The surface this nanobody covers, on a DUF6970 domain-containing protein from Cytophagales, has several textures. Strands display aromatic side chains beside a glutamate, one loop pairs cysteines with aspartates, another is rich in glycine, and a short helix presents a histidine. Every structure and binding effect described here comes from computation, with nothing measured at the bench.

The target sequence is: MDAPACIQTLIKTDPQPIEVWRYKFDGQMVYYVAADCCDQFNSVYDSNCNLICHPSGGIAGGGDGQCPEFHNTATDGVLIWKKK

The starting nanobody, our first lead, is: QVQLQESGGGLVQAGGSLRLSCAASGSIDSILNAGWYRQAPGKQRELVAVIGNDRIKYADSVKGRFTISRDNAKNTVYLQMDSLRPEDTAVYYCNAEIRGNGLRSYWGQGTQVTVSS

In silico complex, binder last:
Amino acid sequence: MDAPACIQTLIKTDPQPIEVWRYKFDGQMVYYVAADCCDQFNSVYDSNCNLICHPSGGIAGGGDGQCPEFHNTATDGVLIWKKK
Amino acid sequence: QVQLQESGGGLVQAGGSLRLSCAASGSIDSILNAGWYRQAPGKQRELVAVIGNDRIKYADSVKGRFTISRDNAKNTVYLQMDSLRPEDTAVYYCNAEIRGNGLRSYWGQGTQVTVSS
């Protein structure tokens, strides 16, 4: 898997993630970690695994409001991991 | 590139039924998760029902009265609303997390549901 070691550790230890997508966002590579239904946040991490934001998910479905532009501006999305 | 279009809203008497549809169009490979949210005037948007691949969650206030379903071949999500009450009056929004140009979250523009007593 083409991802930082901490992302690889996250998907081995946390049962909630079901997919990881890599994007270009704000001039850097970021990792979008998607959860299965329901009301779980989806999370975006930088390459050092600092949380950038929750662009979607949660109780109201719209994430945490910290990166409303993510879905309109992130590019080159590639699925790099899917839960079996 | 992807648009979600809600339909099926309208005016209905208390105790009545409506079926909402949310059709996704554009460059779509598949839907990961989808759901319905609602917002009454002066209130925060709240979850009504969400559906993933194998899991469904309903708000407590609609359990037993509303049913969410999906048709993956049509890229469409439905909300069957039975035993409607005046407090169900709101704008209903569809949300879907869609694989295509990456995995992205999209929202429809909403459809009004008005339940008269």

Residues are numbered sequentially along each chain, without an antibody numbering scheme. Each round mutates the current lead, meaning the best design so far, and is compared with it.

Does S105Y match, exceed or fall short of the starting design's predicted binding? It falls short. The binder's Ser105, in CDR3, rests against the target's His71. Tyrosine keeps that contact, reaches the target's Ser56 and Gly61, and hydrogen-bonds to the Gly61 backbone. The binder's Glu97 also gains a hydrogen bond to the target's Tyr32. These added contacts don't explain the decline, and the mutation is dropped.

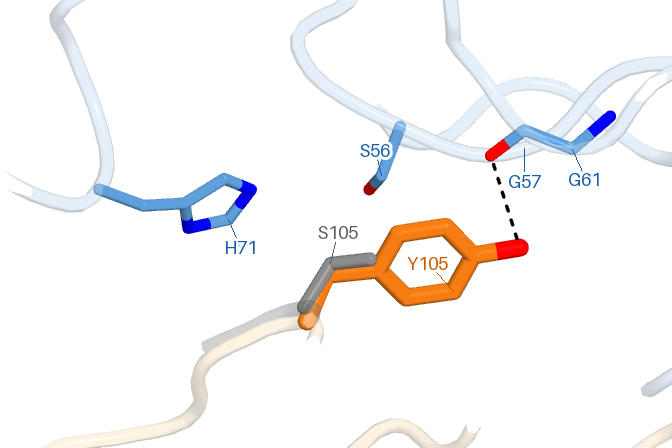
S105Y, with the old side chain in gray, the new one in orange, and the target's Ser56, Gly57, Gly61 and His71 in blue. Each close-up shows one of several predicted models, with close polar atoms joined by dashes; the description keeps to bonds found in a majority of the models.

Will L103V+R104M+S105V let the binder engage the target more strongly? No, predicted binding is far weaker, and no reliable bound structure emerges. In the lead, the binder's Leu103 lies against the target's Trp21 and Tyr32, with a backbone hydrogen bond to Tyr23. Its neighbor Arg104 hydrogen-bonds to the backbone of the target's His71 and Ala74. With this whole stretch of CDR3 changed at once, we can't blame any single mutation.

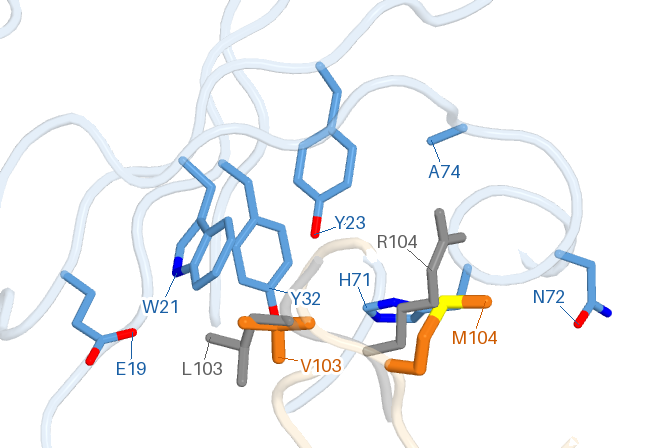
L103V and R104M near the target's Trp21, Tyr23, Tyr32, His71 and Ala74.

After E97Q+G102P+L103P, does predicted binding go down? Yes, steeply, and the model can't place the binder with confidence. The binder's Glu97, which hydrogen-bonded to the target's Asn42, loses its charge, and consecutive prolines enter CDR3. Proline restricts the backbone and has no amide hydrogen to donate, so it could disrupt the loop's fit against the target's Trp21 and Tyr23, though this round doesn't isolate that effect.

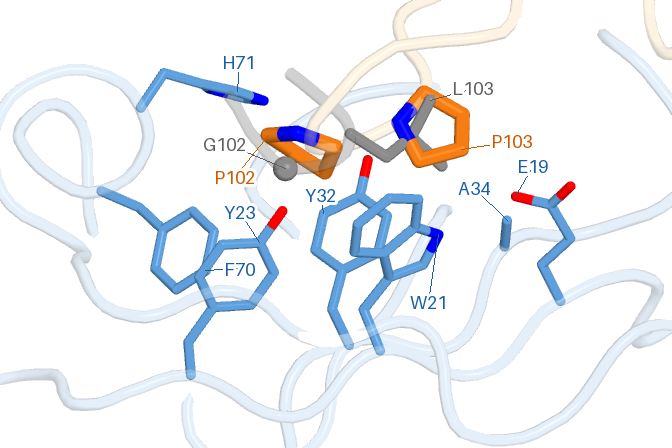
G102P and L103P beside the target's Trp21, Tyr23 and Tyr32.

Does G52S+R99N+S105R gain or lose predicted affinity? It loses a great deal, leaving no dependable model of the complex. The binder's Arg99, in CDR3, formed a salt bridge with the target's Glu19 and leaned on Trp21, although it also sat near the like-charged Lys82. Short, neutral asparagine can't supply that salt bridge. But the variant also adds bulk at CDR2 position 52 and a long, charged side chain at 105, so the cause is unresolved.

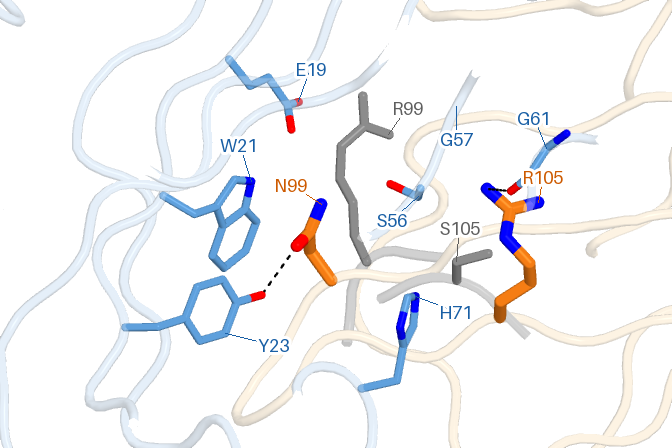
R99N and S105R with the target's Glu19, Trp21, Ser56 and His71.

How does L103N measure up against the current lead? Its predicted binding falls short. Asparagine is close to leucine in size but polar, and it gives up the packing on the target's Trp21 and Tyr32. The backbone hydrogen bond moves from the target's Tyr23 to Tyr32 as the whole binder shifts, and the binder's Tyr37, Arg45 and Val50 lose contacts too. This suggests that hydrophobic packing at 103 helps hold the nanobody in position.

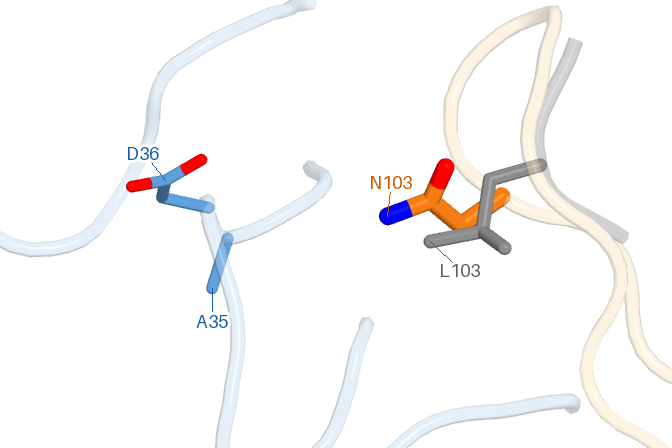
L103N, with the old binder laid onto the new pose and the target's Ala35 and Asp36 drawn.

Will G102S tighten the interaction? No, it is predicted to be far weaker, with no trustworthy binding arrangement. The binder's Gly102 only grazes the target's Trp21, Tyr23 and Gly77, so lost contacts are an unlikely explanation. More plausibly, CDR3 needs a backbone shape that glycine adopts easily, or has no room here for a side chain.

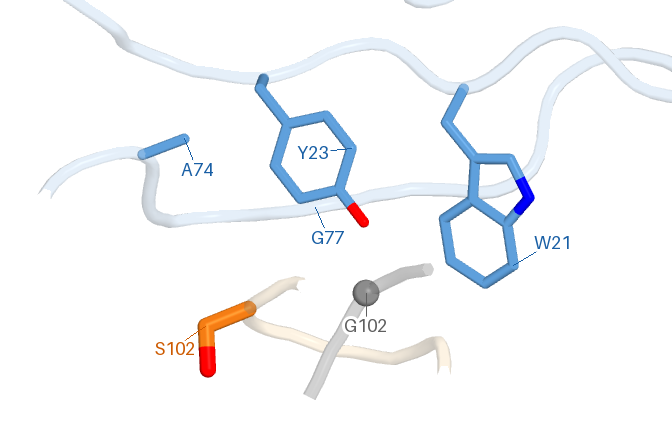
G102S near the target's Trp21, Tyr23, Ala74 and Gly77.

Does predicted binding drop with V50P? No, it stays about level. The binder's Val50, in CDR2, sits against the target's Cys37 and Cys38, whereas proline touches only Cys38. The binder's Lys57 stops packing on the target's Asp39, but its Leu47 picks up Cys38 and Asp39, and its Leu32 reaches Glu19. Gains and losses seem to balance, and the lead keeps valine.

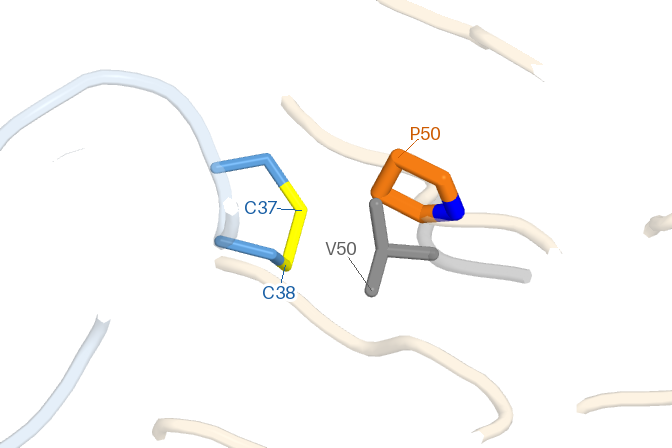
V50P beside the target's Cys37 and Cys38.

Does R104V gain or lose affinity? Neither, as predicted affinity is roughly conserved. Valine still packs against the target's His71, but arginine's hydrogen bonds to the His71 and Ala74 backbone disappear. Those bonds look dispensable in this design, at least with a hydrophobic replacement. With no improvement on offer, arginine stays.

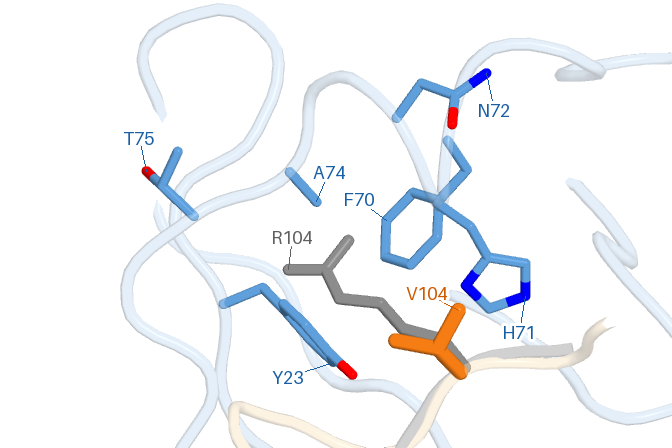
R104V near the target's Phe70, His71, Asn72 and Ala74.

Does G52S+L103W+R104L equal, beat or trail the current lead? It trails far behind in predicted binding, and the model finds no convincing way to dock it. Tryptophan may be too large for the space the binder's Leu103 fills by the target's Trp21 and Tyr32. Serine may crowd the target's Asp36 and Cys37, which the binder's Gly52 just brushes. Neither possibility can be separated from the change at 104.

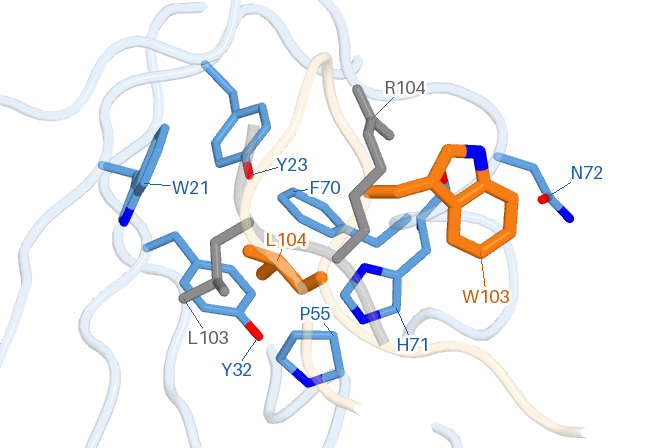
L103W and R104L, laid onto the earlier design's pose, near the target's Trp21, Tyr23, Tyr32 and His71.

Will E97M+L103I+S105G strengthen the binder's hold? No, the predicted hold is weaker. Isoleucine preserves leucine's contacts with the target's aromatic residues. Methionine trades the binder's hydrogen bond to the target's Asn42 for packing on Tyr32, while glycine all but lets go of His71. The binder's Arg104 also loses its bond to the target's Ala74. Positions 97 and 105 are reasonable suspects, but the three mutations aren't tested separately.

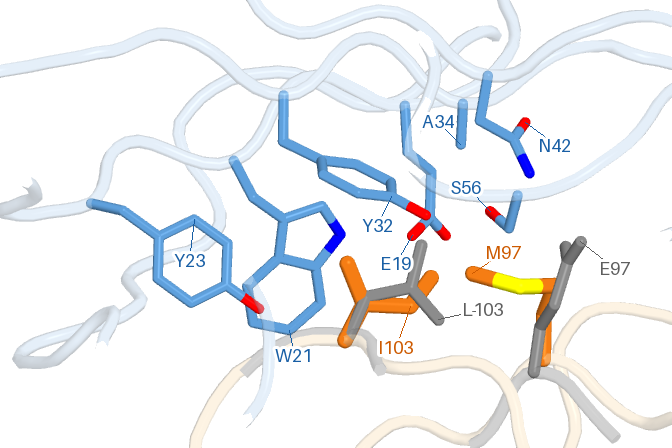
L103I and E97M among the target's Trp21, Tyr23, Tyr32 and Asn42.

After N53R, does predicted binding go down? No, it goes up. The binder's Asn53, in CDR2, hardly meets the target's Asp36. Arginine forms a backbone hydrogen bond with that residue and also hydrogen-bonds to the backbone of the target's Lys83, near the C-terminus. The binder's Asn33 and Asp54 gain hydrogen bonds to Asp36 too, although this leaves Asp54 close to another negative charge. Arginine's reach and a closer-seated CDR2 probably account for the gain, and N53R becomes the current lead.

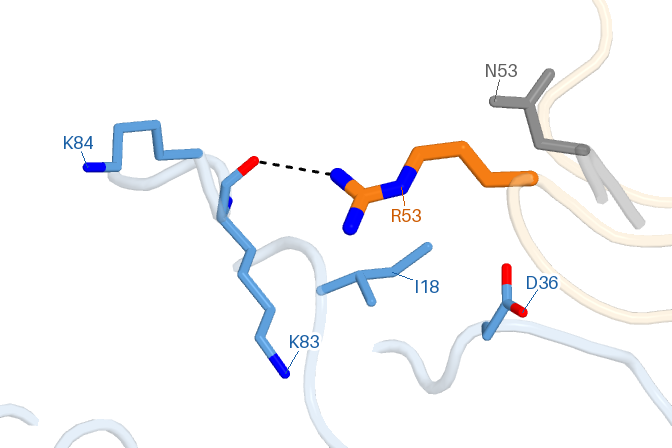
N53R with the target's Ile18, Asp36, Lys83 and Lys84.

Does R104T gain or lose predicted affinity against this new lead? It loses affinity. Like valine earlier, threonine keeps the packing on the target's His71 and forfeits the hydrogen bonds to its backbone and that of Ala74. This time, the binder's Glu97 also loses hydrogen bonds to the target's Tyr32 and Ser56, and its Asn33 loses the bond to Asp36. Threonine's polarity or the changed lead could explain the difference from valine. Arginine remains.

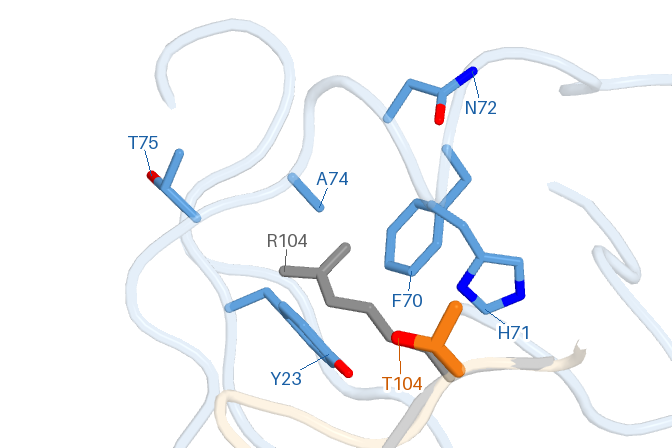
R104T near the target's Phe70, His71, Asn72 and Ala74.

Does N33T match, exceed or fall short of the current lead? It exceeds it in predicted binding. The binder's Asn33, in CDR1, hydrogen-bonded to the backbone of the target's Asp36 and packed on Asp36 and Cys37. Threonine retains only the Asp36 packing, but the binder's Leu32 now reaches the target's Glu19 and its Lys57 packs on Asp39 again. A shorter side chain may let the surrounding residues settle better. N33T joins N53R in the lead.

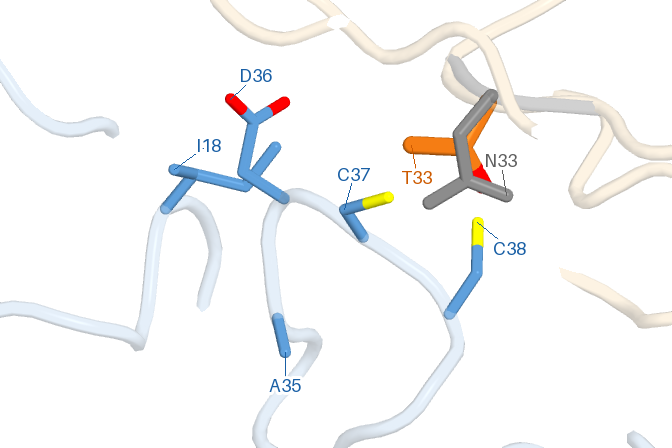
N33T beside the target's Ala35, Asp36, Cys37 and Cys38.

Will T33G+D54S+S105N let the binder engage more strongly? Yes, the prediction is stronger, and all three mutations are carried forward. Glycine at 33 only skims the target's Cys37 and Cys38. Serine at 54 gives up a backbone hydrogen bond to the target's Asp36 but removes the neighboring like charge. Asparagine at 105 keeps the packing and backbone bond with the target's His71 and adds contact with Ser56.

Elsewhere, the binder's Tyr37 gains hydrogen bonds to the backbone of the target's Cys38 and Gly58, and its Arg53 reaches the Lys84 backbone, while its Glu97 loses the bond to Ser56. Less crowding, less repulsion and extra packing could each contribute, so the credit belongs to the set.

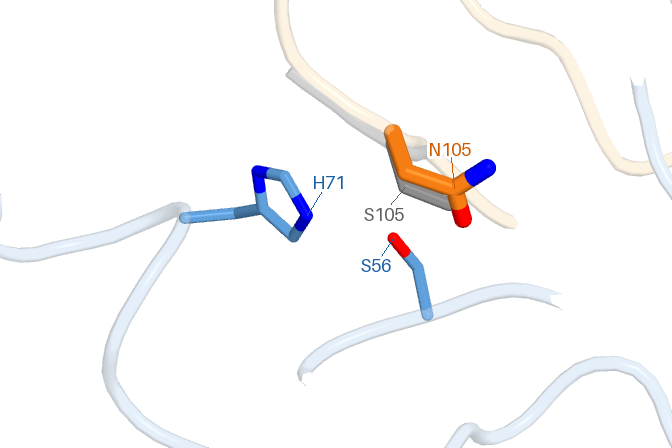
S105N with the target's Ser56 and His71.

Does predicted binding fall with G52L? Yes, sharply. Where the binder's glycine lightly touched the target's Asp36 and Cys37, leucine packs against Asp36. Despite some new contacts nearby, the binder's Tyr37 loses its hydrogen bonds to the target's Cys38 and Gly58, and its Val50 comes off Cys37. A side chain here probably props the binder away from this loop, which would also fit the poor results of both G52S combinations. Glycine stays.

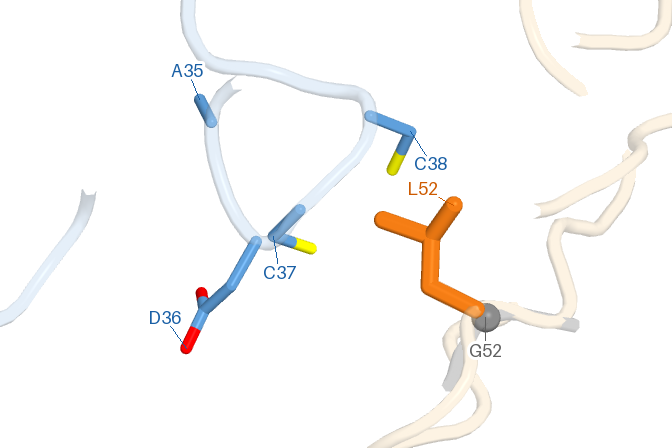
G52L against the target's Ala35, Asp36, Cys37 and Cys38.

Does L32A gain or lose affinity? It is predicted to lose affinity, and is set aside. The binder's Leu32, in CDR1, packs on the target's Ile18 and Glu19, whereas alanine makes no lasting contact. The binder's Tyr37 and Leu47 also lose backbone-directed hydrogen bonds to the target's Gly58 and Ile59, respectively. Leucine's hydrophobic reach appears to steady more than its own corner of the interface.

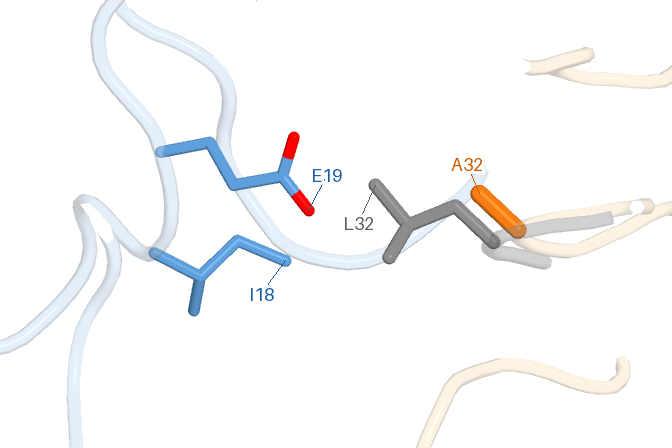
L32A near the target's Ile18 and Glu19.

Where does L103P stand against the current lead? Far below it in predicted binding. The binder's leucine packed on the target's Glu19, Trp21 and Tyr32 and made a backbone hydrogen bond to Tyr23. Proline keeps none of this and only grazes the target's His71, while the binder's Leu32 loses Ile18 and Glu19. As with asparagine, losing the packing at 103 seems to unseat other regions, and proline's rigid backbone may compound the damage.

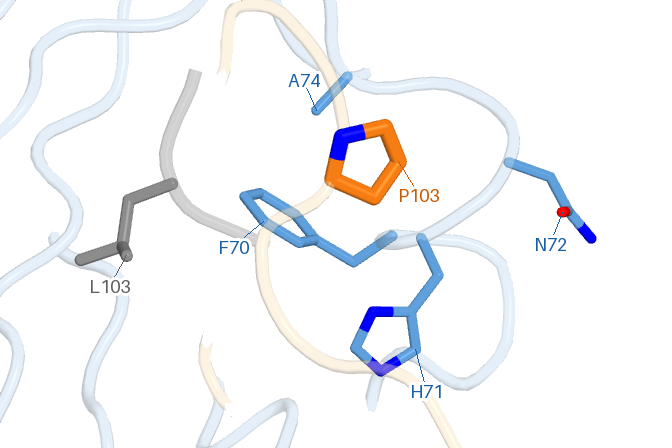
L103P, with the old binder laid onto the new pose, near the target's Phe70, His71, Asn72 and Ala74.

The best design overall is therefore the lead from round 14, which differs from the start by N33G+N53R+D54S+S105N. Its predicted binding is far better than the starting design's, and its interface is modelled with confidence.

Its sequence is: QVQLQESGGGLVQAGGSLRLSCAASGSIDSILGAGWYRQAPGKQRELVAVIGRSRIKYADSVKGRFTISRDNAKNTVYLQMDSLRPEDTAVYYCNAEIRGNGLRNYWGQGTQVTVSS

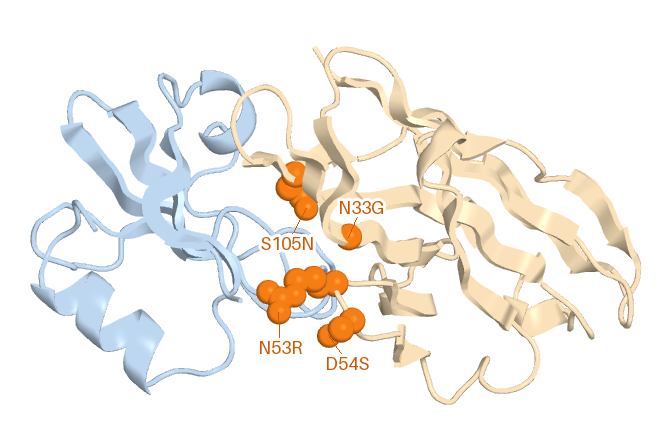
The final complex, with the target in pale blue, the binder in pale orange, and side chains that differ from the start as orange spheres.

So what does this target want from a binder? The predictions favor hydrophobic anchors, with leucine at binder position 103 against the target's Trp21 and Tyr32, and leucine at 32 against Ile18 and Glu19. They favor glycine at binder positions 52 and 102, and a small residue at 33.

Around the target's acidic loop, the favored CDR2 is positively charged. The binder's Arg53 links the target's Asp36 to its C-terminal backbone, and the binder's Arg55 and Lys57 form salt bridges with the loop's aspartates. Neutral serine at binder position 54 and asparagine at 105 belong to the best combination, though neither is tested alone. The final model also uses the binder's Arg99 to pair with the target's Glu19, its Glu97 to hydrogen-bond to Tyr32, and its framework Tyr37, Arg45, Leu47 and Trp107 to hold the target's Gly58 to Gly61 stretch.

The predictions argue against adding side chains at binder positions 52 and 102, placing asparagine or proline at 103, shortening Leu32, or using threonine at 104 or tyrosine at 105. On this surface, a new contact seems worthwhile only when the rest of the binder can still sit comfortably.